A lysine on a strand of the target, with a charged tip and a long aliphatic stem, marks this binding site. A pair of aspartates lies to one side of it, and hydrophobic helical surfaces lie nearby. The target is a polymerase beta nucleotidyltransferase domain-containing protein from the PVC group, and the binder is an 80-residue helical minibinder. Every structure and outcome here is a prediction, with no measured affinity behind it.

Target sequence: MLVSGMERGSLLKTMRSALEAVYGRRLRGVLLYGSEAHGESRTDSDIDVLVLLDRVADIGDEISRCLEALYPVALKVGRRISAKPVDAQQYESLNCPLYQQVHREGVAG

Starting binder: MSEPTEKEKRFILSMAEPLMEAAIETKKKIKETEKELAEVKAKEGEGGSEEYRRLQKKLTVRRAALRIALKFYDEETKLL

Computed backbone of the complex, before any changes:
Amino acid sequence: MLVSGMERGSLLKTMRSALEAVYGRRLRGVLLYGSEAHGESRTDSDIDVLVLLDRVADIGDEISRCLEALYPVALKVGRRISAKPVDAQQYESLNCPLYQQVHREGVAG
Amino acid sequence: MSEPTEKEKRFILSMAEPLMEAAIETKKKIKETEKELAEVKAKEGEGGSEEYRRLQKKLTVRRAALRIALKFYDEETKLL
């Protein structure tokens, strides 16, 4: 599956590398979800990514850090990247339908 | 249609409220950055300096962050 000429596996690896440079050990995972994970993406849709972190104290700061780290990737693929930082323990608790769906259907990087 | 439980509703709201707070704060930061950019442009004349470019990138990222915070707020609250 290609995303603007980049293989989905390569996209995940590239995003993971960019986020690891910023977060180090805090980064617990990078998961594609939504239309991109289902192979139903369109050129005008966001690339939806869940960014699992050890702890999320200020969601606004973490969104900005993710977007800053992923900015070069977004330019390269010509698509917007929608990065959602999530507390890894809260994700694993599966306390809401979105995390349950991502756990079933997401693609890990 | 599966309705969220009261526990799930509380969890959803606990995630959604900080997203709206982040959006409000990001709107303020966007206005601050726009002002800084205008001041740099006024002092330097034409754009193109490294400081001007740094502020333009900062503004682009902050606008994306606002869009994303509002998108996630909408996603979280659709289940309520």

The binder's second helix runs from the target's Tyr71 past Asp46 and Asp48 to that lysine, Lys84. From its first helix, Phe11 lies against the target's Gln90, Asn95, Cys96 and Tyr99, and Leu19 against Ile59. All substitutions are in the binder, and each variant is built on and compared with the incumbent, the best design so far.

The first variant takes Arg67 to Gln and Glu75 to Ala. The arginine forms a salt bridge with the target's Asp46 and rests against its like-charged Arg80, while the glutamate grazes Tyr33. Computed binding goes down. Neither new residue holds a steady contact, so the lost salt bridge is a plausible cost, though the substitutions cannot be separated.

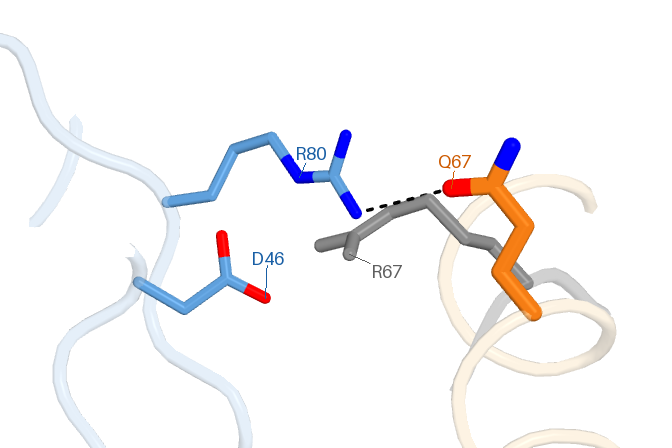
Arg67 to Gln near the target's Asp46 and Arg80, with the old side chain gray, the new one orange and target residues blue. Throughout, dashed lines are the polar contacts of just the one model drawn; the text goes by what most predictions agree on, which may be fewer bonds.

Ala22 to Leu comes with Phe72 to Arg. The alanine brushes the target's Ile59 and Gly60, and the ring lies on Ile63, Ala83 and Lys84. Computed binding falls sharply, and no reliable complex emerges. A positive charge beside the lysine could be responsible, as could the leucine's bulk.

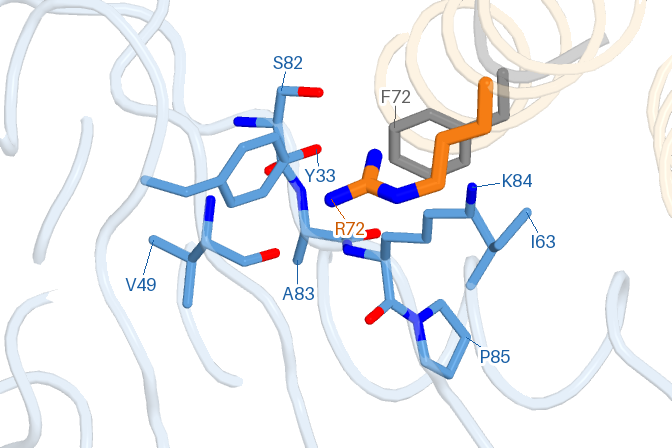
Phe72 to Arg, overlaid on the incumbent's pose, with target residues including Ile63, Ala83 and Lys84.

Next, Arg67 to His is paired with Glu76 to Met, replacing the residues that form salt bridges with the target's Asp46 and Lys84, respectively. This is expected to hurt badly. The binder has no dependable placement, leaving it unclear which change matters more.

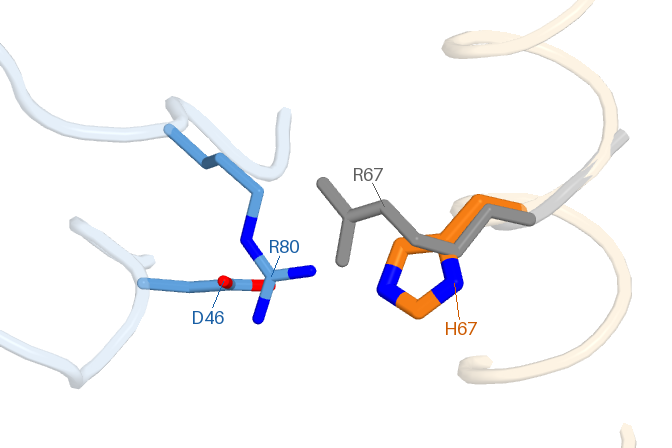
Arg67 to His, overlaid on the incumbent's pose, near the target's Asp46 and Arg80.

Glu76 to Leu, on its own, changes only the partner of the target's Lys84. Computed binding drops steeply, and the pose is too uncertain to read. Taken with the methionine variant, this suggests that a hydrophobic side chain is poorly suited to this spot beside the lysine.

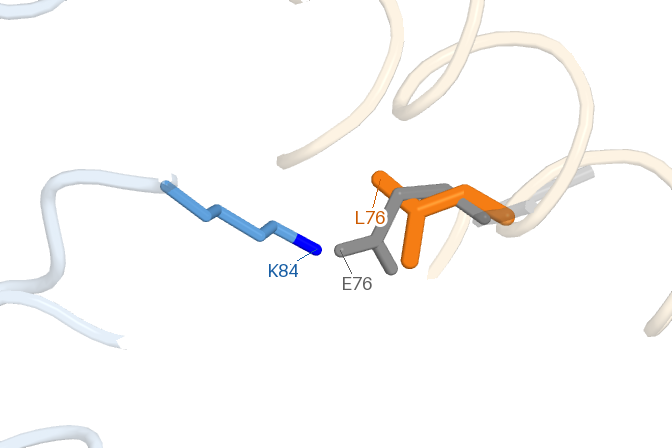
Glu76 to Leu, overlaid on the incumbent's pose, beside the target's Lys84.

Ile68 to Thr alters a residue that sits against the target's Leu67 and Ser82. Computed binding goes up, and this variant becomes the incumbent. The threonine touches the target's Ile63 instead, and the binder's Phe72 gains contact with Ser82. A smaller, partly polar side chain may let the helix settle more comfortably where the target's helix meets its strand.

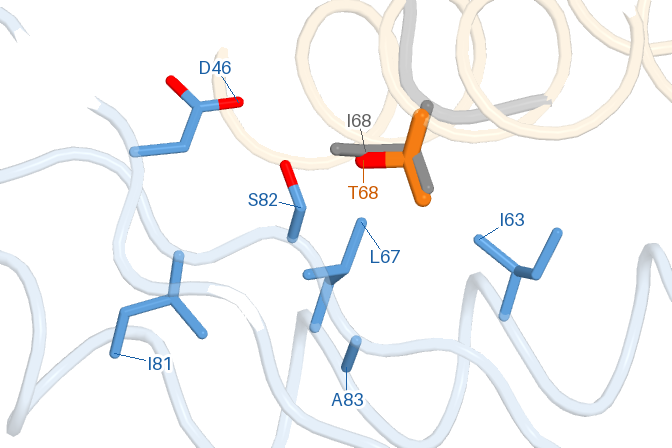
Ile68 to Thr among target residues including Ile63, Leu67 and Ser82.

At the binder's N-terminus, Met1 to Asn and Ser2 to Ile replace residues with no lasting hold on the target. Computed binding is essentially unchanged, and the incumbent stays. The new side chains also make no steady contact, which probably explains the indifference.

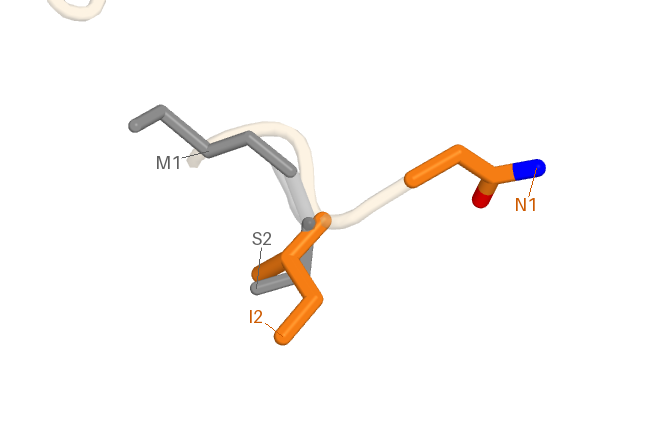
Met1 to Asn and Ser2 to Ile, with the old binder overlaid on the new pose and no target residue close enough to draw.

Leu19 to Val accompanies Phe72 to Asp. The leucine touches the target's Ile59, and the ring now covers Ser82, Ala83 and Lys84. The pair is expected to hurt. Valine still reaches Ile59 and aspartate forms a salt bridge with Lys84, but the rest of the ring's contacts go, along with the hydrogen bond from the binder's Lys71 to the target's Ser82. An ion pair seems a poor exchange for the ring's broad surface, although the valine may contribute.

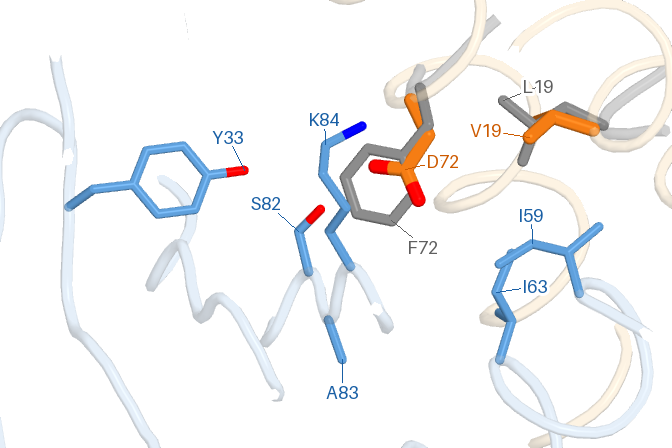
Phe72 to Asp and Leu19 to Val, with target residues including Ile59, Ser82, Ala83 and Lys84.

Glu8 to Asp shortens a first-helix residue that has no steady partner on the target. Computed binding holds level, and the change is not kept. The aspartate preserves the charge and likewise finds no partner.

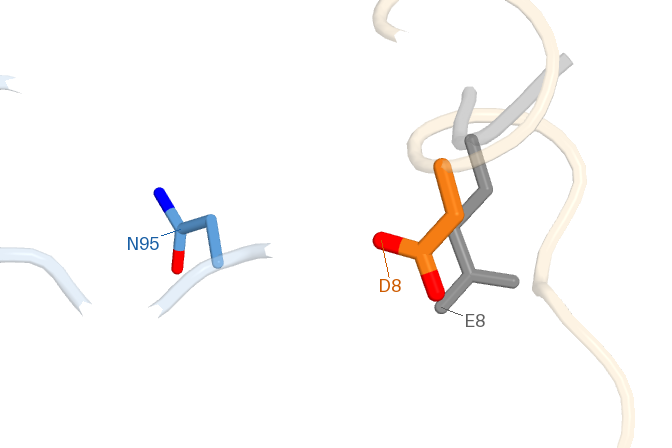
Glu8 to Asp near the target's Asn95.

Ala65 to Ser is combined with Lys71 to Glu. The alanine skims the target's Ile63, Ser64 and Leu67, while the lysine forms salt bridges with Asp46 and Asp48 and a hydrogen bond with Ser82. Computed binding barely moves, so the incumbent stands. Serine sits much as alanine did. The glutamate faces the aspartates with like charge, but keeps the hydrogen bond and pairs with the target's Lys84, which loses its bridge to the binder's Glu76. The binder's Glu75 also gains a hydrogen bond to the target's Tyr33, so gains and losses may roughly cancel.

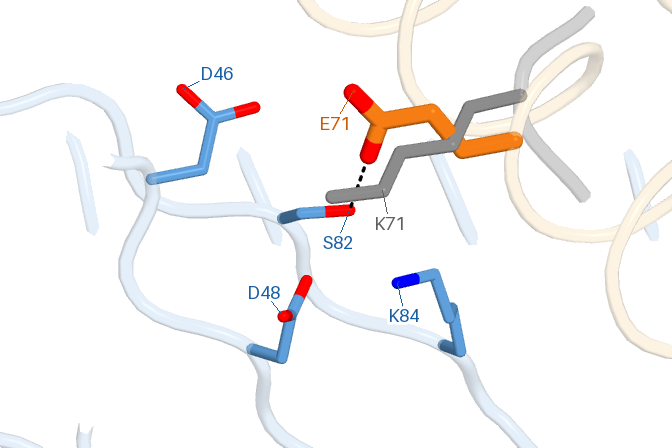
Lys71 to Glu among the target's Asp46, Asp48, Ser82 and Lys84.

Ser2 to Ile returns, now with Glu76 to Gln. The serine has no steady contact, and the glutamate is paired with the target's Lys84. Computed binding goes up, and both substitutions pass into the new incumbent. Gln76 lies against the target's Leu98, while Ile2 just reaches Gln100. Elsewhere on the binder, Met1 meets the target's Pro97 and Thr68 adds Ser82 and Lys84, though Lys71 loses its hydrogen bond.

Glutamine stays polar where leucine and methionine do not, so position 76 seems to need polarity more than charge. Ile2 made no evident difference alongside Asn1, which points toward the glutamine without isolating it.

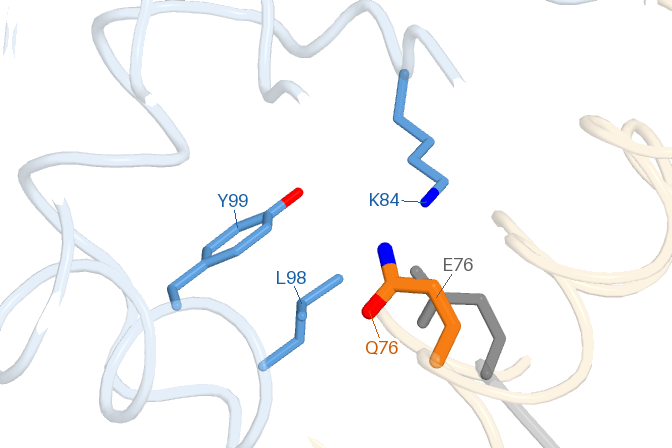
Glu76 to Gln beside the target's Lys84, Leu98 and Tyr99.

Ala65 to Glu is tried with Glu75 to Arg. The alanine is still only lightly against the target's helix. In this incumbent, Glu75 forms a salt bridge with the target's Lys84, hydrogen-bonds to Tyr33 and touches Leu98, despite the nearby negative charge of Asp48. Computed binding plunges, with no trustworthy pose. Arginine could repel the lysine, and a glutamate at position 65 could bury a charge against the target's Ile63 and Leu67.

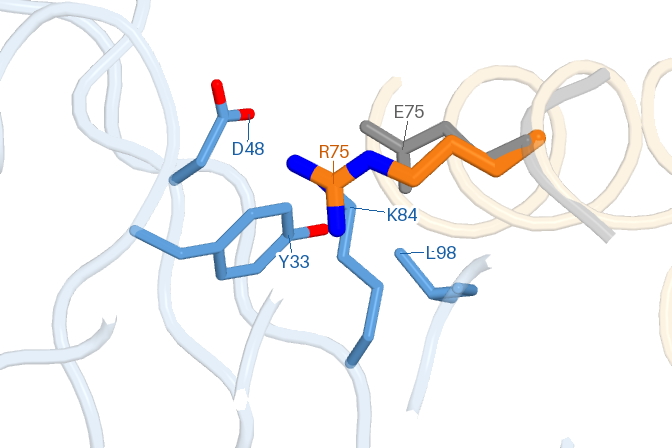
Glu75 to Arg, overlaid on the incumbent's pose, with the target's Tyr33, Asp48, Lys84 and Leu98.

Arg67 to His, now alone, replaces the arginine that pairs with the target's Asp46 beside Arg80. It is expected neither to help nor to hurt, and is not adopted. Histidine hydrogen-bonds to Asp46 and still leans on Arg80, so a polar link appears sufficient. That casts suspicion on Met76 in the earlier pairing, although the background differs.

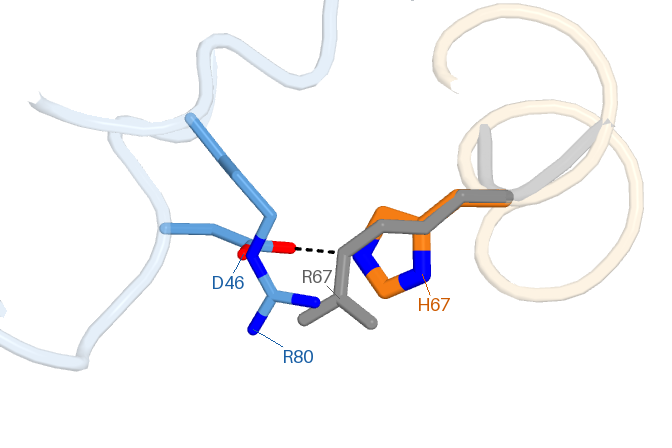
Arg67 to His with the target's Asp46 and Arg80.

Glu75 to Phe puts a ring in place of the carboxylate that links the target's Tyr33 and Lys84. Computed binding goes down a long way, and the complex cannot be placed with confidence. Phenylalanine can supply neither the hydrogen bond nor the salt bridge, and its bulk may also crowd the site.

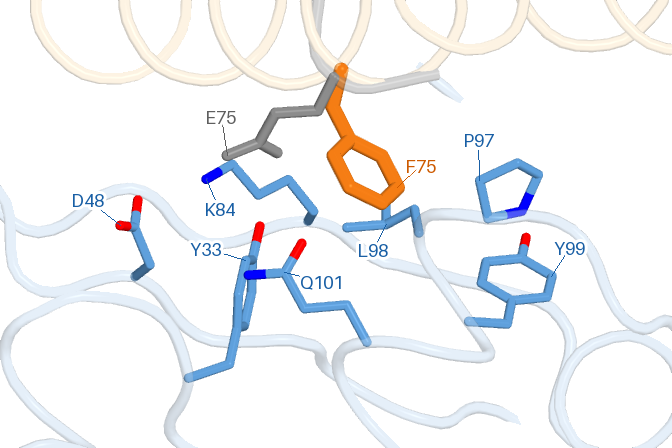
Glu75 to Phe, overlaid on the incumbent's pose, with target residues including Tyr33, Asp48, Lys84 and Leu98.

Lys7 to Ala comes with Phe72 to Gln. The lysine grazes the target's Leu94, and the ring by now spans Ile59, Lys84, Val86 and Leu98. This is expected to hurt severely. Ala7 has no steady contact, and Gln72 hydrogen-bonds to the backbone of the target's Ala83 and touches Lys84 but leaves the hydrophobic residues. The binder's Met1 and Phe11 lose contacts too. Loss of the ring is the likelier cause, given how little Lys7 touches.

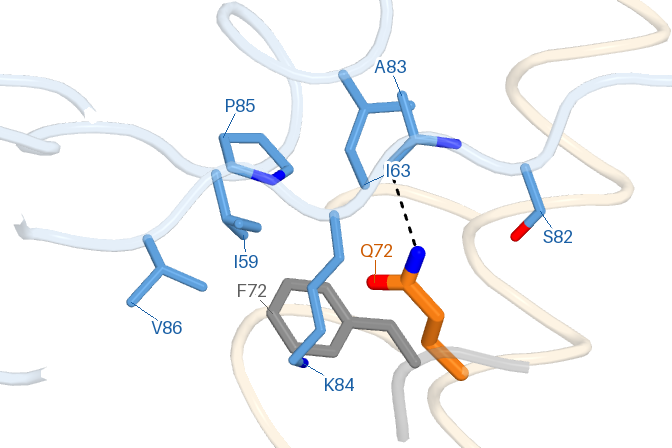
Phe72 to Gln with target residues including Ile59, Ala83, Lys84 and Val86.

Leu79 to Lys changes a residue near the binder's C-terminus that rests on the target's Pro97. Computed binding falls heavily, and no convincing pose remains. Proline offers a nonpolar surface, which presumably suits leucine much better than a flexible, charged side chain.

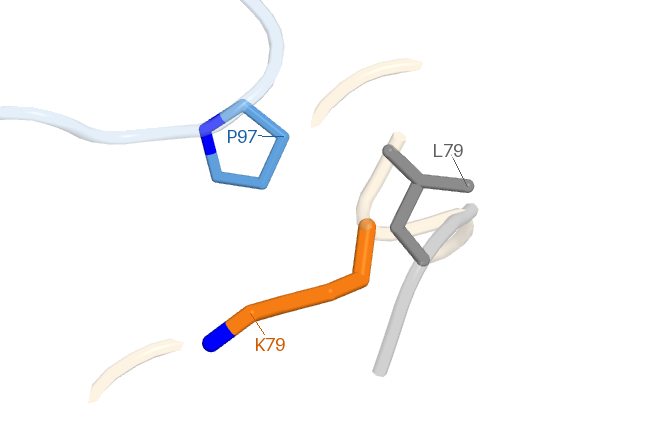
Leu79 to Lys, overlaid on the incumbent's pose, beside the target's Pro97.

Ala69 to Phe and Phe72 to Trp enlarge both a residue that brushes the target's Ile63 and the ring beside its Lys84. Computed binding goes down sharply. Yet Phe69 meets the target's Gly60 and Ile63, and Trp72 keeps the old ring's partners and adds Ile63. The binder's Thr68 loses the target's Ser82 and Lys84, and Met1 leaves Pro97. The combined bulk may wedge the helix off the strand, though the contacts hardly explain so large a drop.

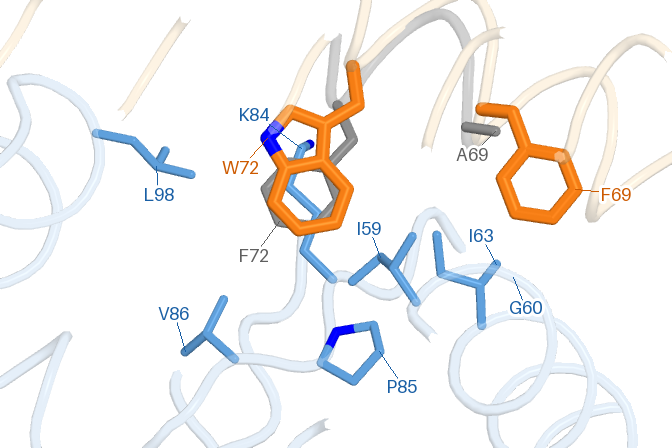
Phe72 to Trp and Ala69 to Phe, with target residues including Gly60, Ile63, Lys84 and Leu98.

Thr60 to Lys is paired with Phe72 to Glu. The threonine touches the target's Tyr71, and the ring occupies the patch of Ile59, Lys84, Val86 and Leu98. These changes are expected to hurt. Lys60 retains the tyrosine contact, but Glu72 touches only Lys84, and the binder's Met1 again leaves the target's Pro97. The uncovered hydrophobic surface is the probable cost.

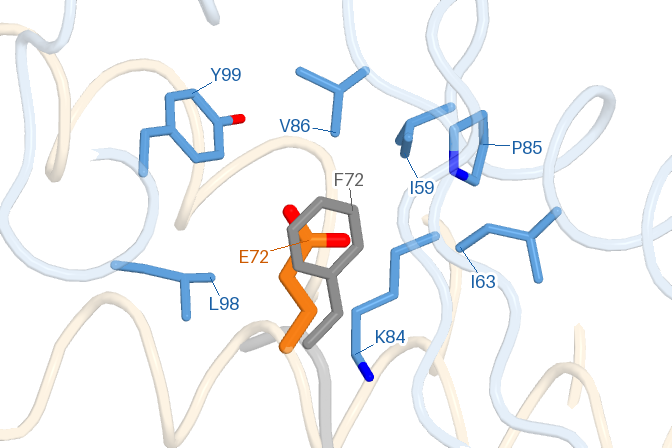
Phe72 to Glu with target residues including Ile59, Lys84, Val86 and Leu98.

Met1 to Asn is combined with Val61 to Ile. The methionine lies on the target's Pro97, and the valine on Leu67, Glu68 and Tyr71. Computed binding stays about the same, as does the incumbent. Isoleucine keeps the valine's partners and asparagine lets go of the proline, suggesting that this N-terminal contact matters little.

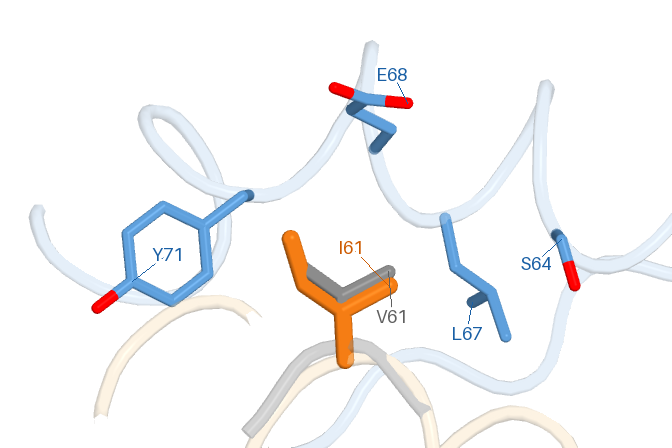
Val61 to Ile against the target's Ser64, Leu67, Glu68 and Tyr71.

The best design overall carries Ser2 to Ile, Ile68 to Thr and Glu76 to Gln. Its predicted binding is far better than that of the starting binder, and its interface is modelled with confidence.

Final binder: MIEPTEKEKRFILSMAEPLMEAAIETKKKIKETEKELAEVKAKEGEGGSEEYRRLQKKLTVRRAALRTALKFYDEQTKLL

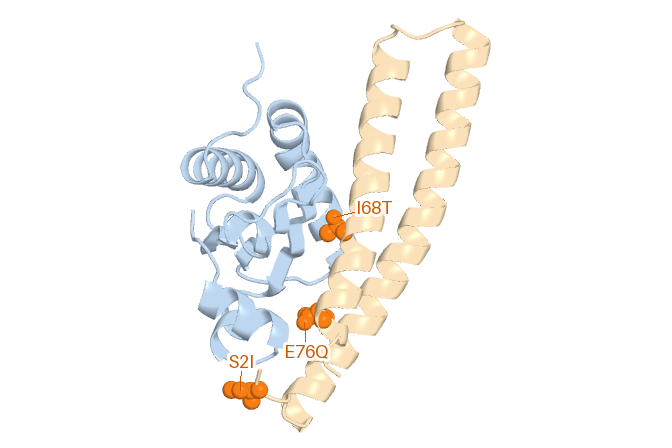
The whole final complex, with the target pale blue, the binder pale orange and the side chains that differ from the start as orange spheres.

The predictions favor a binder that surrounds the target's Lys84 with both nonpolar and polar groups. Phenylalanine at binder position 72 covers the target's Ile59, Val86 and Leu98 as well as the lysine, and every variant replacing it fares worse, though always with a second substitution. Beside it, the preference is for glutamate at 75 to link the target's Tyr33 and Lys84, a polar residue such as glutamine at 76, and threonine rather than isoleucine at 68. Leucine at 79 suits the target's Pro97.

Binder position 67 takes arginine or histidine toward the target's Asp46, position 61 takes valine or isoleucine against its helix, and position 71 tolerates a charge reversal, at least alongside Ser65. The binder's Phe11 and Lys57 also sit in the interface but are untested. The predictions argue against hydrophobic side chains at 76, a ring at 75 and lysine at 79. Less certainly, they also disfavor arginine at 75, polar or charged residues at 72, and added bulk or charge at the small alanines 22, 65 and 69.